# Mutations in a minibinder against a bacterial IPT/TIG domain protein

The target was a bacterial protein containing an IPT/TIG domain, an immunoglobulin-like fold. Its site comprised a hydrophobic N-terminal helix, an extended strand and neighbouring loops.

Target sequence: MQRYFGLILALLILGGCGSTADPLSSPPSVAIQSSPVIKRVSPTSGSTGETITIFGFGFSSEAAVNVITVGGTATTAQTYALVDPPTNGEVESLTFNVPSGASTGASGIFVTVFELTSNADIQFTVNP

Starting binder, 89 residues: MLYILIIIMKNKGSDTYRVYVMEKDDEDDEDWDVVLYKEISEEELDELAERLIELLPEYADEIKEHIDAVKKKKIQNFSIDMEIDEELQ

Modelled complex:
Amino acid sequence: MQRYFGLILALLILGGCGSTADPLSSPPSVAIQSSPVIKRVSPTSGSTGETITIFGFGFSSEAAVNVITVGGTATTAQTYALVDPPTNGEVESLTFNVPSGASTGASGIFVTVFELTSNADIQFTVNP
Amino acid sequence: MLYILIIIMKNKGSDTYRVYVMEKDDEDDEDWDVVLYKEISEEELDELAERLIELLPEYADEIKEHIDAVKKKKIQNFSIDMEIDEELQ
């Protein structure tokens, strides 16, 4: 299928032209959400005190509002930044230090912003 | 199938917004292609909302609700995930 359809759609939506796209041949399946999303963690492992970066979107621009749970232990983010240029759904980043008390081994890392919790499928390994 | 991800966020301390549009054509592909991103005014956000509602009339109330929420800082940002069937007709 045409890989440029998204570009054409974006230009119609953001271009300010009076034209509208014709209705789609079938209704799209749509989800609208405000929950945070983690796309990547770097590095993928670390010991207590090491600084780790999370990339994604849906975070808060106030770093301390973002609560990261790693190895079963919660900590708050140290920094927030926009990713420039954005890539692959990575539009925001958070940093945190691996908290003391995080269980060693691999587990899903996730972020909570107020009451909204992210995906937990991204793995992070806490080193002894 | 075409997958579209739109992210709309309010900039801190201003009445400006950032809009990201991304696409992929495979559900299993974890790599989104960034089609466009742009900083827009609140007036441009209202125009964007109207066009989104024209495209997605079944979701008009939900779109309006999220646009209003981000303007009033009730949420930090939101996303629209679309799965589009690209039949050639």
């Amino acid at each position: 299928m045409q890989r440029y359809f998204g570009l054409i759609l974006a230009l119609l939506i953001l271009g300010g032209c009076g034209s509208t796209a014709d209705p789609l041949s079938s209704p799209p399946s749509v989800a609208i959400q405000s929950s945070p999303v983690i796309k990547r963690v770097s590095p993928t492992s670390g010991s207590t005190g090491e600084t780790i970066t999370i990339f994604g979107f849906g975070f808060s621009s106030e770093a301390a509002v973002n609560v990261i749970t790693v190895g079963g232990t919660a900590t708050t983010a140290q920094t927030y930044a926009l990713v420039d240029p954005p890539t692959n759904g990575e539009v925001e980043s958070l940093t945190f230090n691996v908290p003391s008390g995080a269980s060693t081994g691999a587990s899903g890392i996730f972020v909570t912003v107020f009451e909204l919790t992210s995906n937990a499928d991204i793995q992070f390994t806490v080193n002894p | 199938m075409l997958y579209i991800l739109i992210i709309i966020m309010k900039n801190k301390g201003s009445d400006t917004y950032r809009v990201y549009v991304m696409e992929k054509d495979d559900e299993d592909d974890e790599d989104w292609d960034v089609v466009l991103y742009k900083e827009i005014s609140e007036e441009e956000l209202d125009e964007l909302a109207e066009r989104l509602i024209e495209l997605l009339p079944e979701y008009a109330d939900e779109i309006k609700e999220h646009i209003d929420a981000v303007k009033k800082k009730k949420i930090q940002n939101f996303s629209i995930d679309m799965e589009i069937d690209e039949e050639l007709q």

All structures were computed, and every effect came from comparing the scores of predicted interfaces, not from measurement. Each mutant was made from the best binder so far, called the template.

1. M9K/Y20W/I84V/E87H altered binder residues that contacted target Glu92, Pro86/Val91, Leu24 and, faintly, Ser25, respectively. The predicted effect was positive, and this mutant became the template. Binder Lys9 formed a salt bridge with target Glu92 and a hydrogen bond to the Phe59 backbone. Binder Trp20 additionally reached target Leu82, and binder Val84 reached target Phe5; binder His87 made no steady contact. Charge pairing and broader hydrophobic coverage may both have contributed.

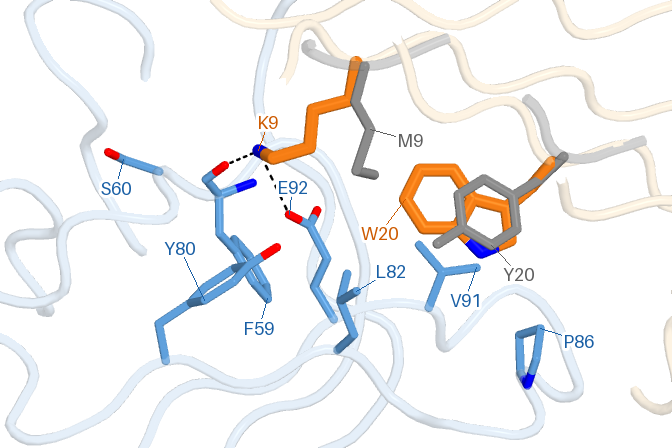
M9K and Y20W near target Phe59, Leu82, Pro86, Val91 and Glu92, with old side chains gray, new ones orange and target residues blue. Only one of the repeated predictions is pictured each time, with dashes for its possible hydrogen bonds; the discussion ignores those that don't recur across predictions.

2. I7T/K9M/Y37K/Q76L replaced binder residues touching target Phe57/Val91, Phe59/Glu92, Asp84/Pro86 and Phe114, respectively. A large loss was predicted. The complex could not be modelled with confidence, leaving the new contacts unknown. Putting polar side chains against hydrophobic surfaces and removing a salt bridge were plausible causes.

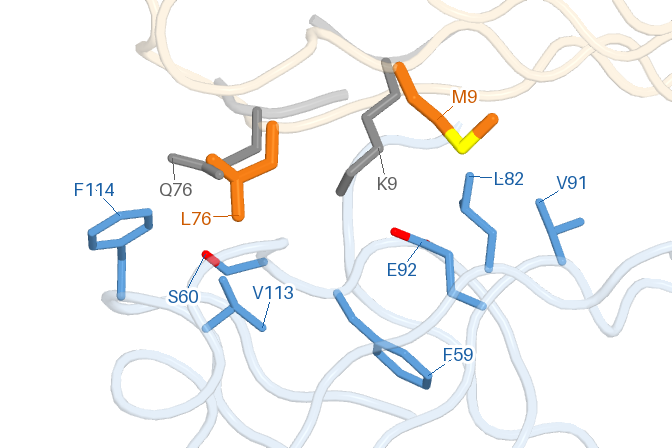
Q76L and K9M with target Phe59, Glu92 and Phe114.

3. W20L/W32H/L36Y/I80F changed the binder side chains facing target Leu82/Pro86/Val91, Asn88, Ala10/Leu14 and Ile32, in that order. The mutant was far inferior by the score. Binder Leu20 fell short of target Leu82, and binder Tyr36 had no steady hold on the target helix, although binder His32 and Phe80 kept their partners. Reduced hydrophobic packing probably mattered.

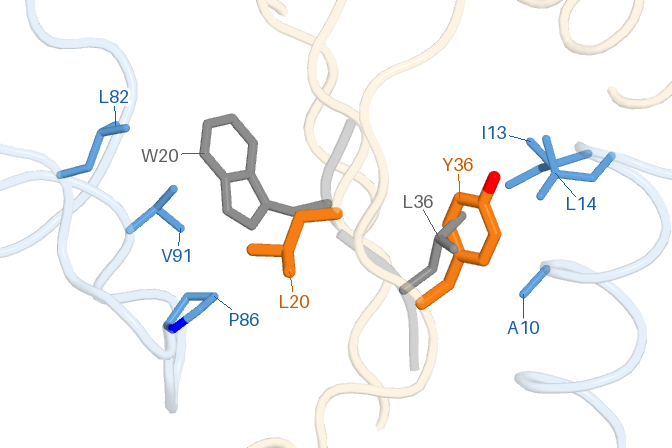
L36Y and W20L with target Ala10, Leu14, Leu82, Pro86 and Val91.

4. R51A/L56Q/I80M/V84G involved binder residues resting against target Ile13, Pro28/Val30, Ile32 and Phe5/Leu24, respectively. The set was expected to hurt severely. No reliable binding arrangement emerged. Smaller or more polar side chains may have weakened several nonpolar contacts at once.

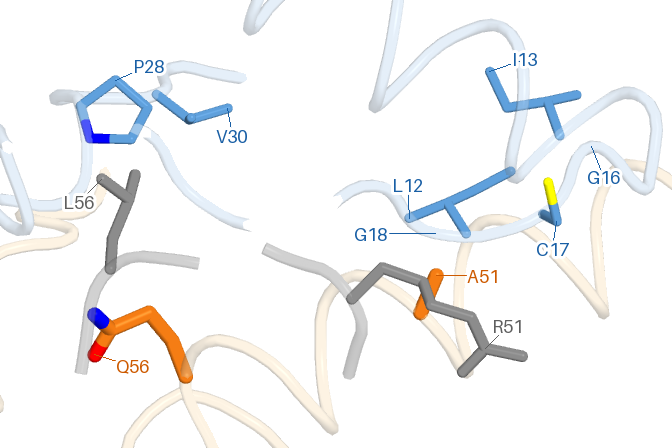
R51A and L56Q with target Ile13, Pro28 and Val30.

5. K12L/D31M replaced two binder loop residues: Lys12, salt-bridged to target Glu62, and Asp31, which grazed target Asn88. The predicted effect was neutral, and the template stayed. Binder Leu12 lay against target Ser61, and binder Met31 against target Asn88. The salt bridge thus seemed dispensable, unless the new packing compensated for it.

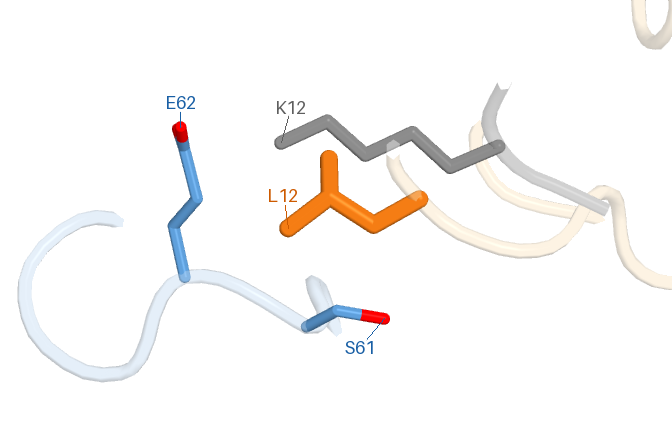
K12L beside target Ser61 and Glu62.

6. E86Y/Q89L altered the binder's tail, where Glu86 touched target Gln2 and Gln89 had no regular partner. Neither gain nor loss was predicted. Binder Tyr86 still met target Gln2 and binder Leu89 remained unengaged, suggesting that the added hydrophobicity found little to cover.

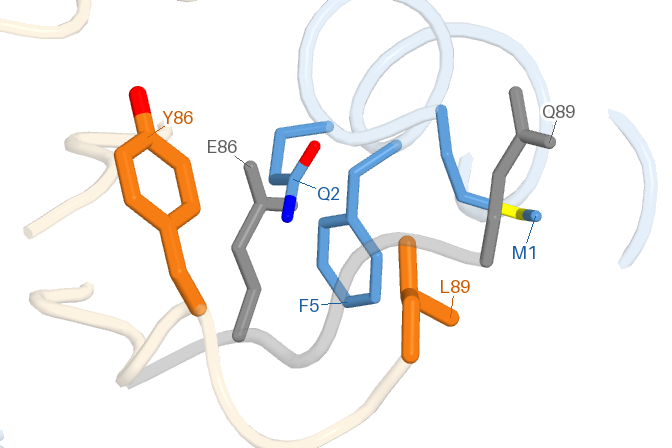
Q89L and E86Y near target Met1, Gln2 and Phe5, with the old binder superimposed on the new pose.

7. V34L/I80F enlarged two binder strand residues that contacted target Pro86 and Ile32, respectively. The pair was predicted to diminish binding sharply. Both contacts persisted, and binder Phe80 also reached target Val30, but binder Trp32 lost its backbone hydrogen bond to target Asn88. These contacts did not clearly explain the loss. I80F also featured in mutant 3, so excess bulk there was a possible cause, though it was never tested alone.

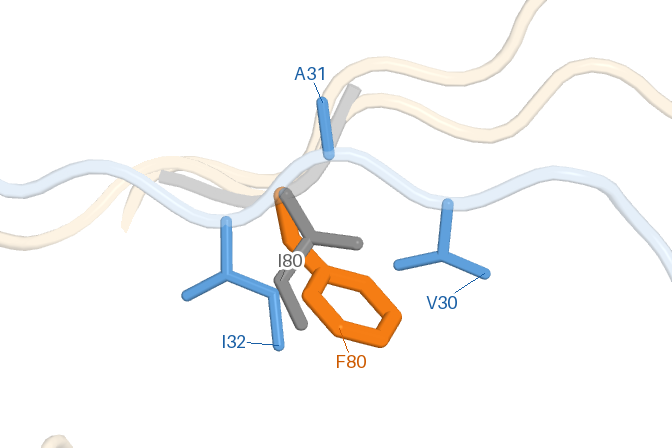
I80F beside target Val30, Ala31 and Ile32.

8. Y37F/N77Q changed binder residues that hydrogen-bonded to target Asp84 and the Gly58 backbone, respectively. Predicted binding was essentially unchanged. Both bonds disappeared, while binder Phe37 packed against target Pro86 and binder Gln77 against target Gly58. Neither bond appeared essential.

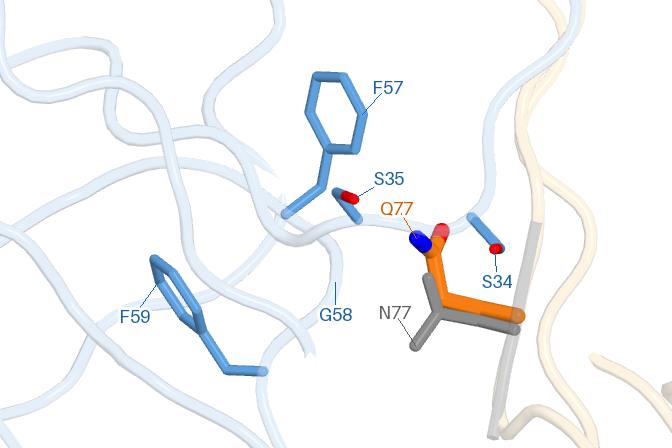
N77Q with target Ser34, Phe57 and Gly58.

9. E54F/D85Q replaced binder Glu54, which brushed target Ser19, Ala21 and Pro23, and binder Asp85, which brushed target Ser26. The mutant scored level with the template. Both new side chains made only glancing contacts, probably because these positions lay at the rim of the interface.

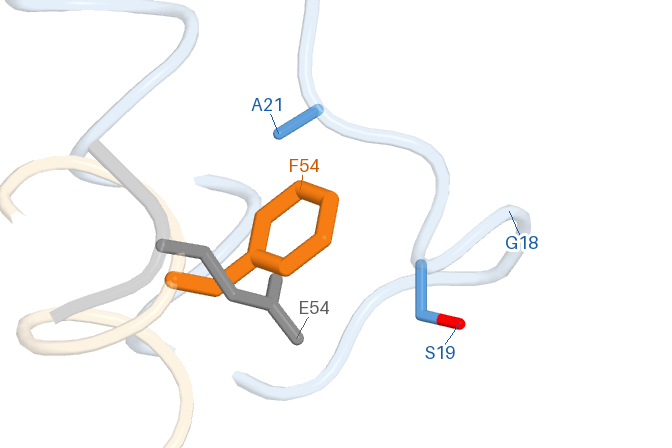
E54F near target Gly18, Ser19 and Ala21.

10. K9M/V34T/Q76L/N77F altered binder contacts with target Phe59/Glu92, Pro86, Phe114 and Gly58, respectively. The predicted effect was strongly negative. Binder Phe77 spread over target Ser34, Ser35, Phe57 and Gly58, and binder Leu76 added target Ser60. However, binder Met9 lacked lysine's polar bonds, and binder Thr34 and Tyr37 largely released target Pro86. These losses may have outweighed the extra packing.

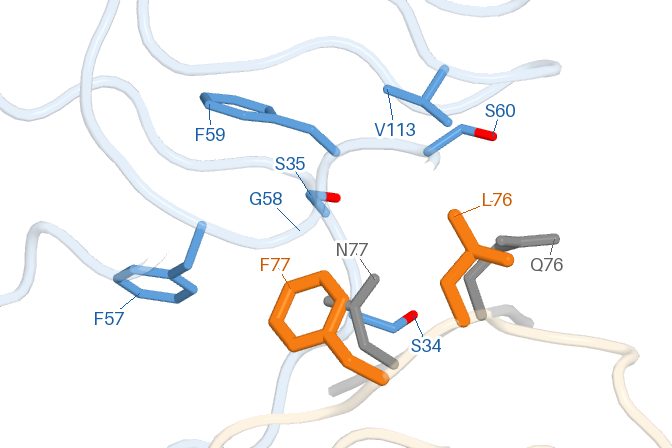
N77F and Q76L with target Ser34, Phe57, Gly58 and Ser60.

11. K12S/W20Q replaced the binder lysine paired with target Glu62 and the tryptophan covering target Leu82, Pro86 and Val91. The result was a large predicted loss. Binder Ser12 scarcely reached target Ser61, and binder Gln20 retained only target Pro86. Since mutant 5 had tolerated losing binder Lys12, removal of the aromatic ring from a hydrophobic patch was the likelier cause.

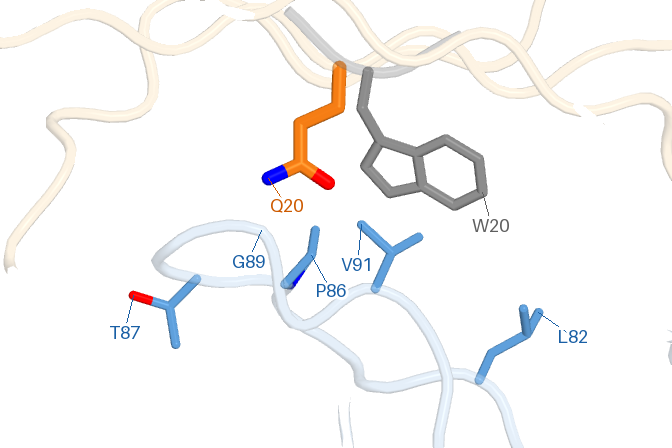
W20Q with target Leu82, Pro86 and Val91.

12. I4W/L36V/L48M/E83S changed three binder residues along the target helix, at Phe5/Leu9, Ala10/Leu14 and Ile13, and one paired with target Ser29. The set was expected neither to help nor to hurt. The new hydrophobic residues kept those partners except target Ala10, and binder Ser83 preserved the backbone pairing, which needs no particular side chain. The target helix seemed to accept varied nonpolar shapes.

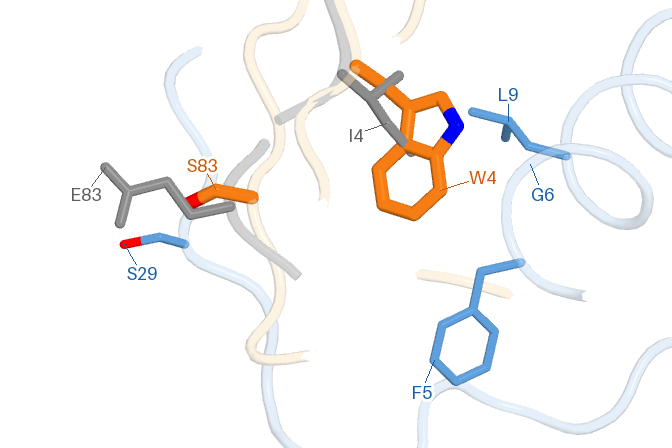
I4W and E83S with target Phe5, Leu9 and Ser29.

13. K38D/L88M altered binder residues that touched target Leu14 and Gln2, respectively. No appreciable change was predicted. The binder shifted: its Asp38 formed a salt bridge with target Arg3, its Met88 grazed target Asp22, and its Leu2 and Ile4 left the target helix. The new charge pair may have offset the lost packing.

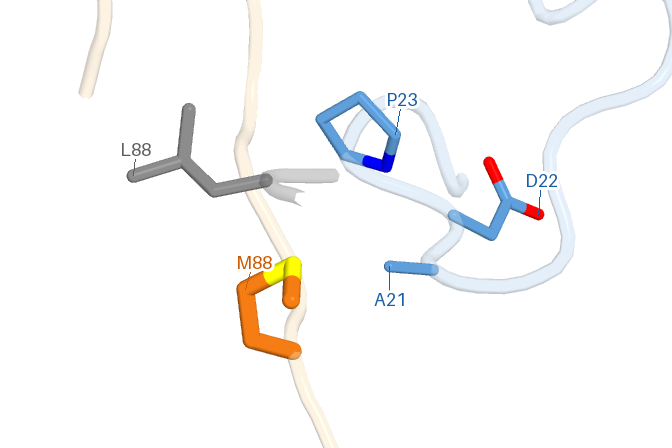
L88M near target Ala21, Asp22 and Pro23, with the old binder superimposed on the new pose.

14. K9Y/K24V replaced binder Lys9, bonded to target Glu92 and the Phe59 backbone, and binder Lys24, which had no steady partner. Predicted binding fell steeply. Binder Tyr9 hydrogen-bonded to target Tyr80 but could not pair with the charge of target Glu92, and binder Tyr37 left target Pro86. Binder Val24 made no steady contact, which pointed to position 9 without excluding an effect on the binder's fold.

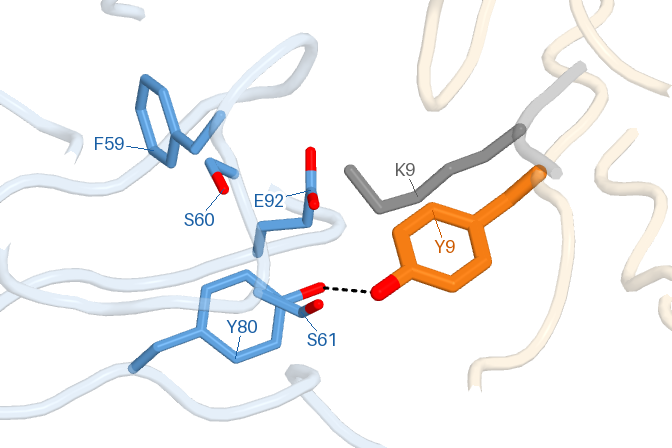
K9Y with target Phe59, Tyr80 and Glu92.

15. W32L/E54L/Y59F/S79L changed binder residues that met target Asn88, the Ser19–Pro23 stretch (faintly), Val30 and Gln33/Phe57, respectively. The mutant was inferior by the score. Binder Leu32 gained target Phe57 and Gly89, binder Phe59 gained target Ile32, and binder Leu79 gained target Ser34; binder Leu54 was unengaged. Meanwhile, binder Ile7 lost target Val91 and binder Ile4 lost target Phe5. The new packing may have displaced better contacts, but the cause was unclear.

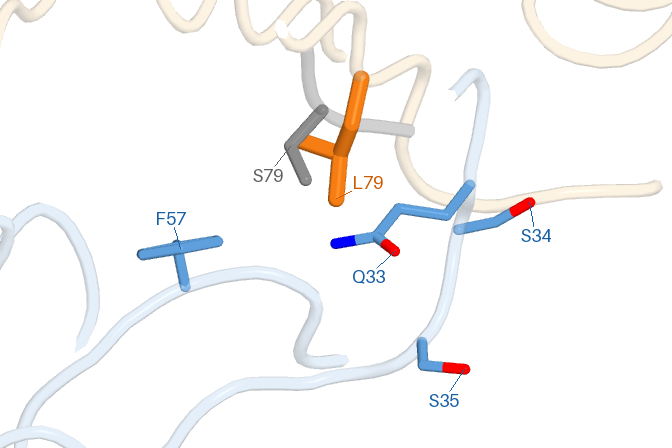
S79L with target Gln33, Ser34 and Phe57.

16. M22F/D31N replaced binder Met22, which touched target Gly89, and binder Asp31, which grazed target Asn88. The pair was predicted to boost binding and became the template. Binder Phe22 lay across target Pro86–Gly89 and Val91, while binder Asn31 remained marginal. The ring's broad coverage of this loop was the likely reason, although the mutations were not separated.

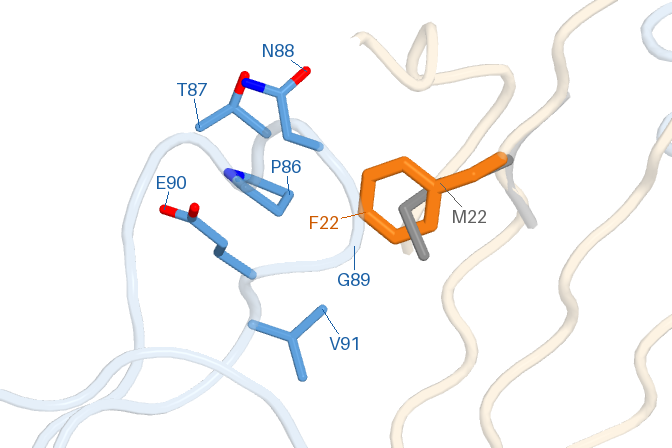
M22F with target Pro86, Thr87, Asn88, Gly89 and Val91.

Mutant 16 was the best design overall, with a confidently modelled interface and a large predicted gain over the start. It carried M9K/Y20W/I84V/E87H from mutant 1, plus M22F/D31N.

Final binder: MLYILIIIKKNKGSDTYRVWVFEKDDEDDENWDVVLYKEISEEELDELAERLIELLPEYADEIKEHIDAVKKKKIQNFSIDMEVDEHLQ

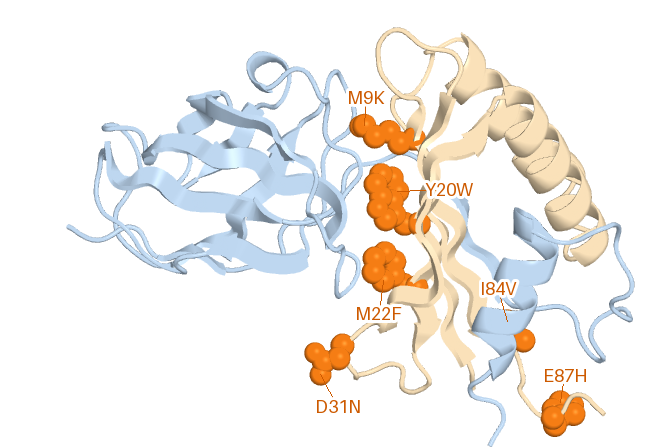
The final complex, with the target pale blue, the binder pale orange and side chains that differ from the start as orange spheres.

Overall, the predictions favored large aromatic residues at binder positions 20 and 22, covering target Leu82, the Pro86 loop and Val91, and lysine at binder position 9, opposite target Glu92. The best design also kept hydrophobic residues at binder positions 5 and 7 against target Phe57, and at 4, 36 and 48 along the target helix. Backbone hydrogen bonds joined binder residues 79, 81 and 83 to target Gln33, Ala31 and Ser29, with binder Ile80 against target Ile32.

Although mutations were only tested in groups, the predictions argued against smaller, nonaromatic residues at binder position 20, loss of the charge at 9, phenylalanine at 80, and polar replacements at hydrophobic contacts. Changes at the rim and tail offered no predicted benefit by themselves.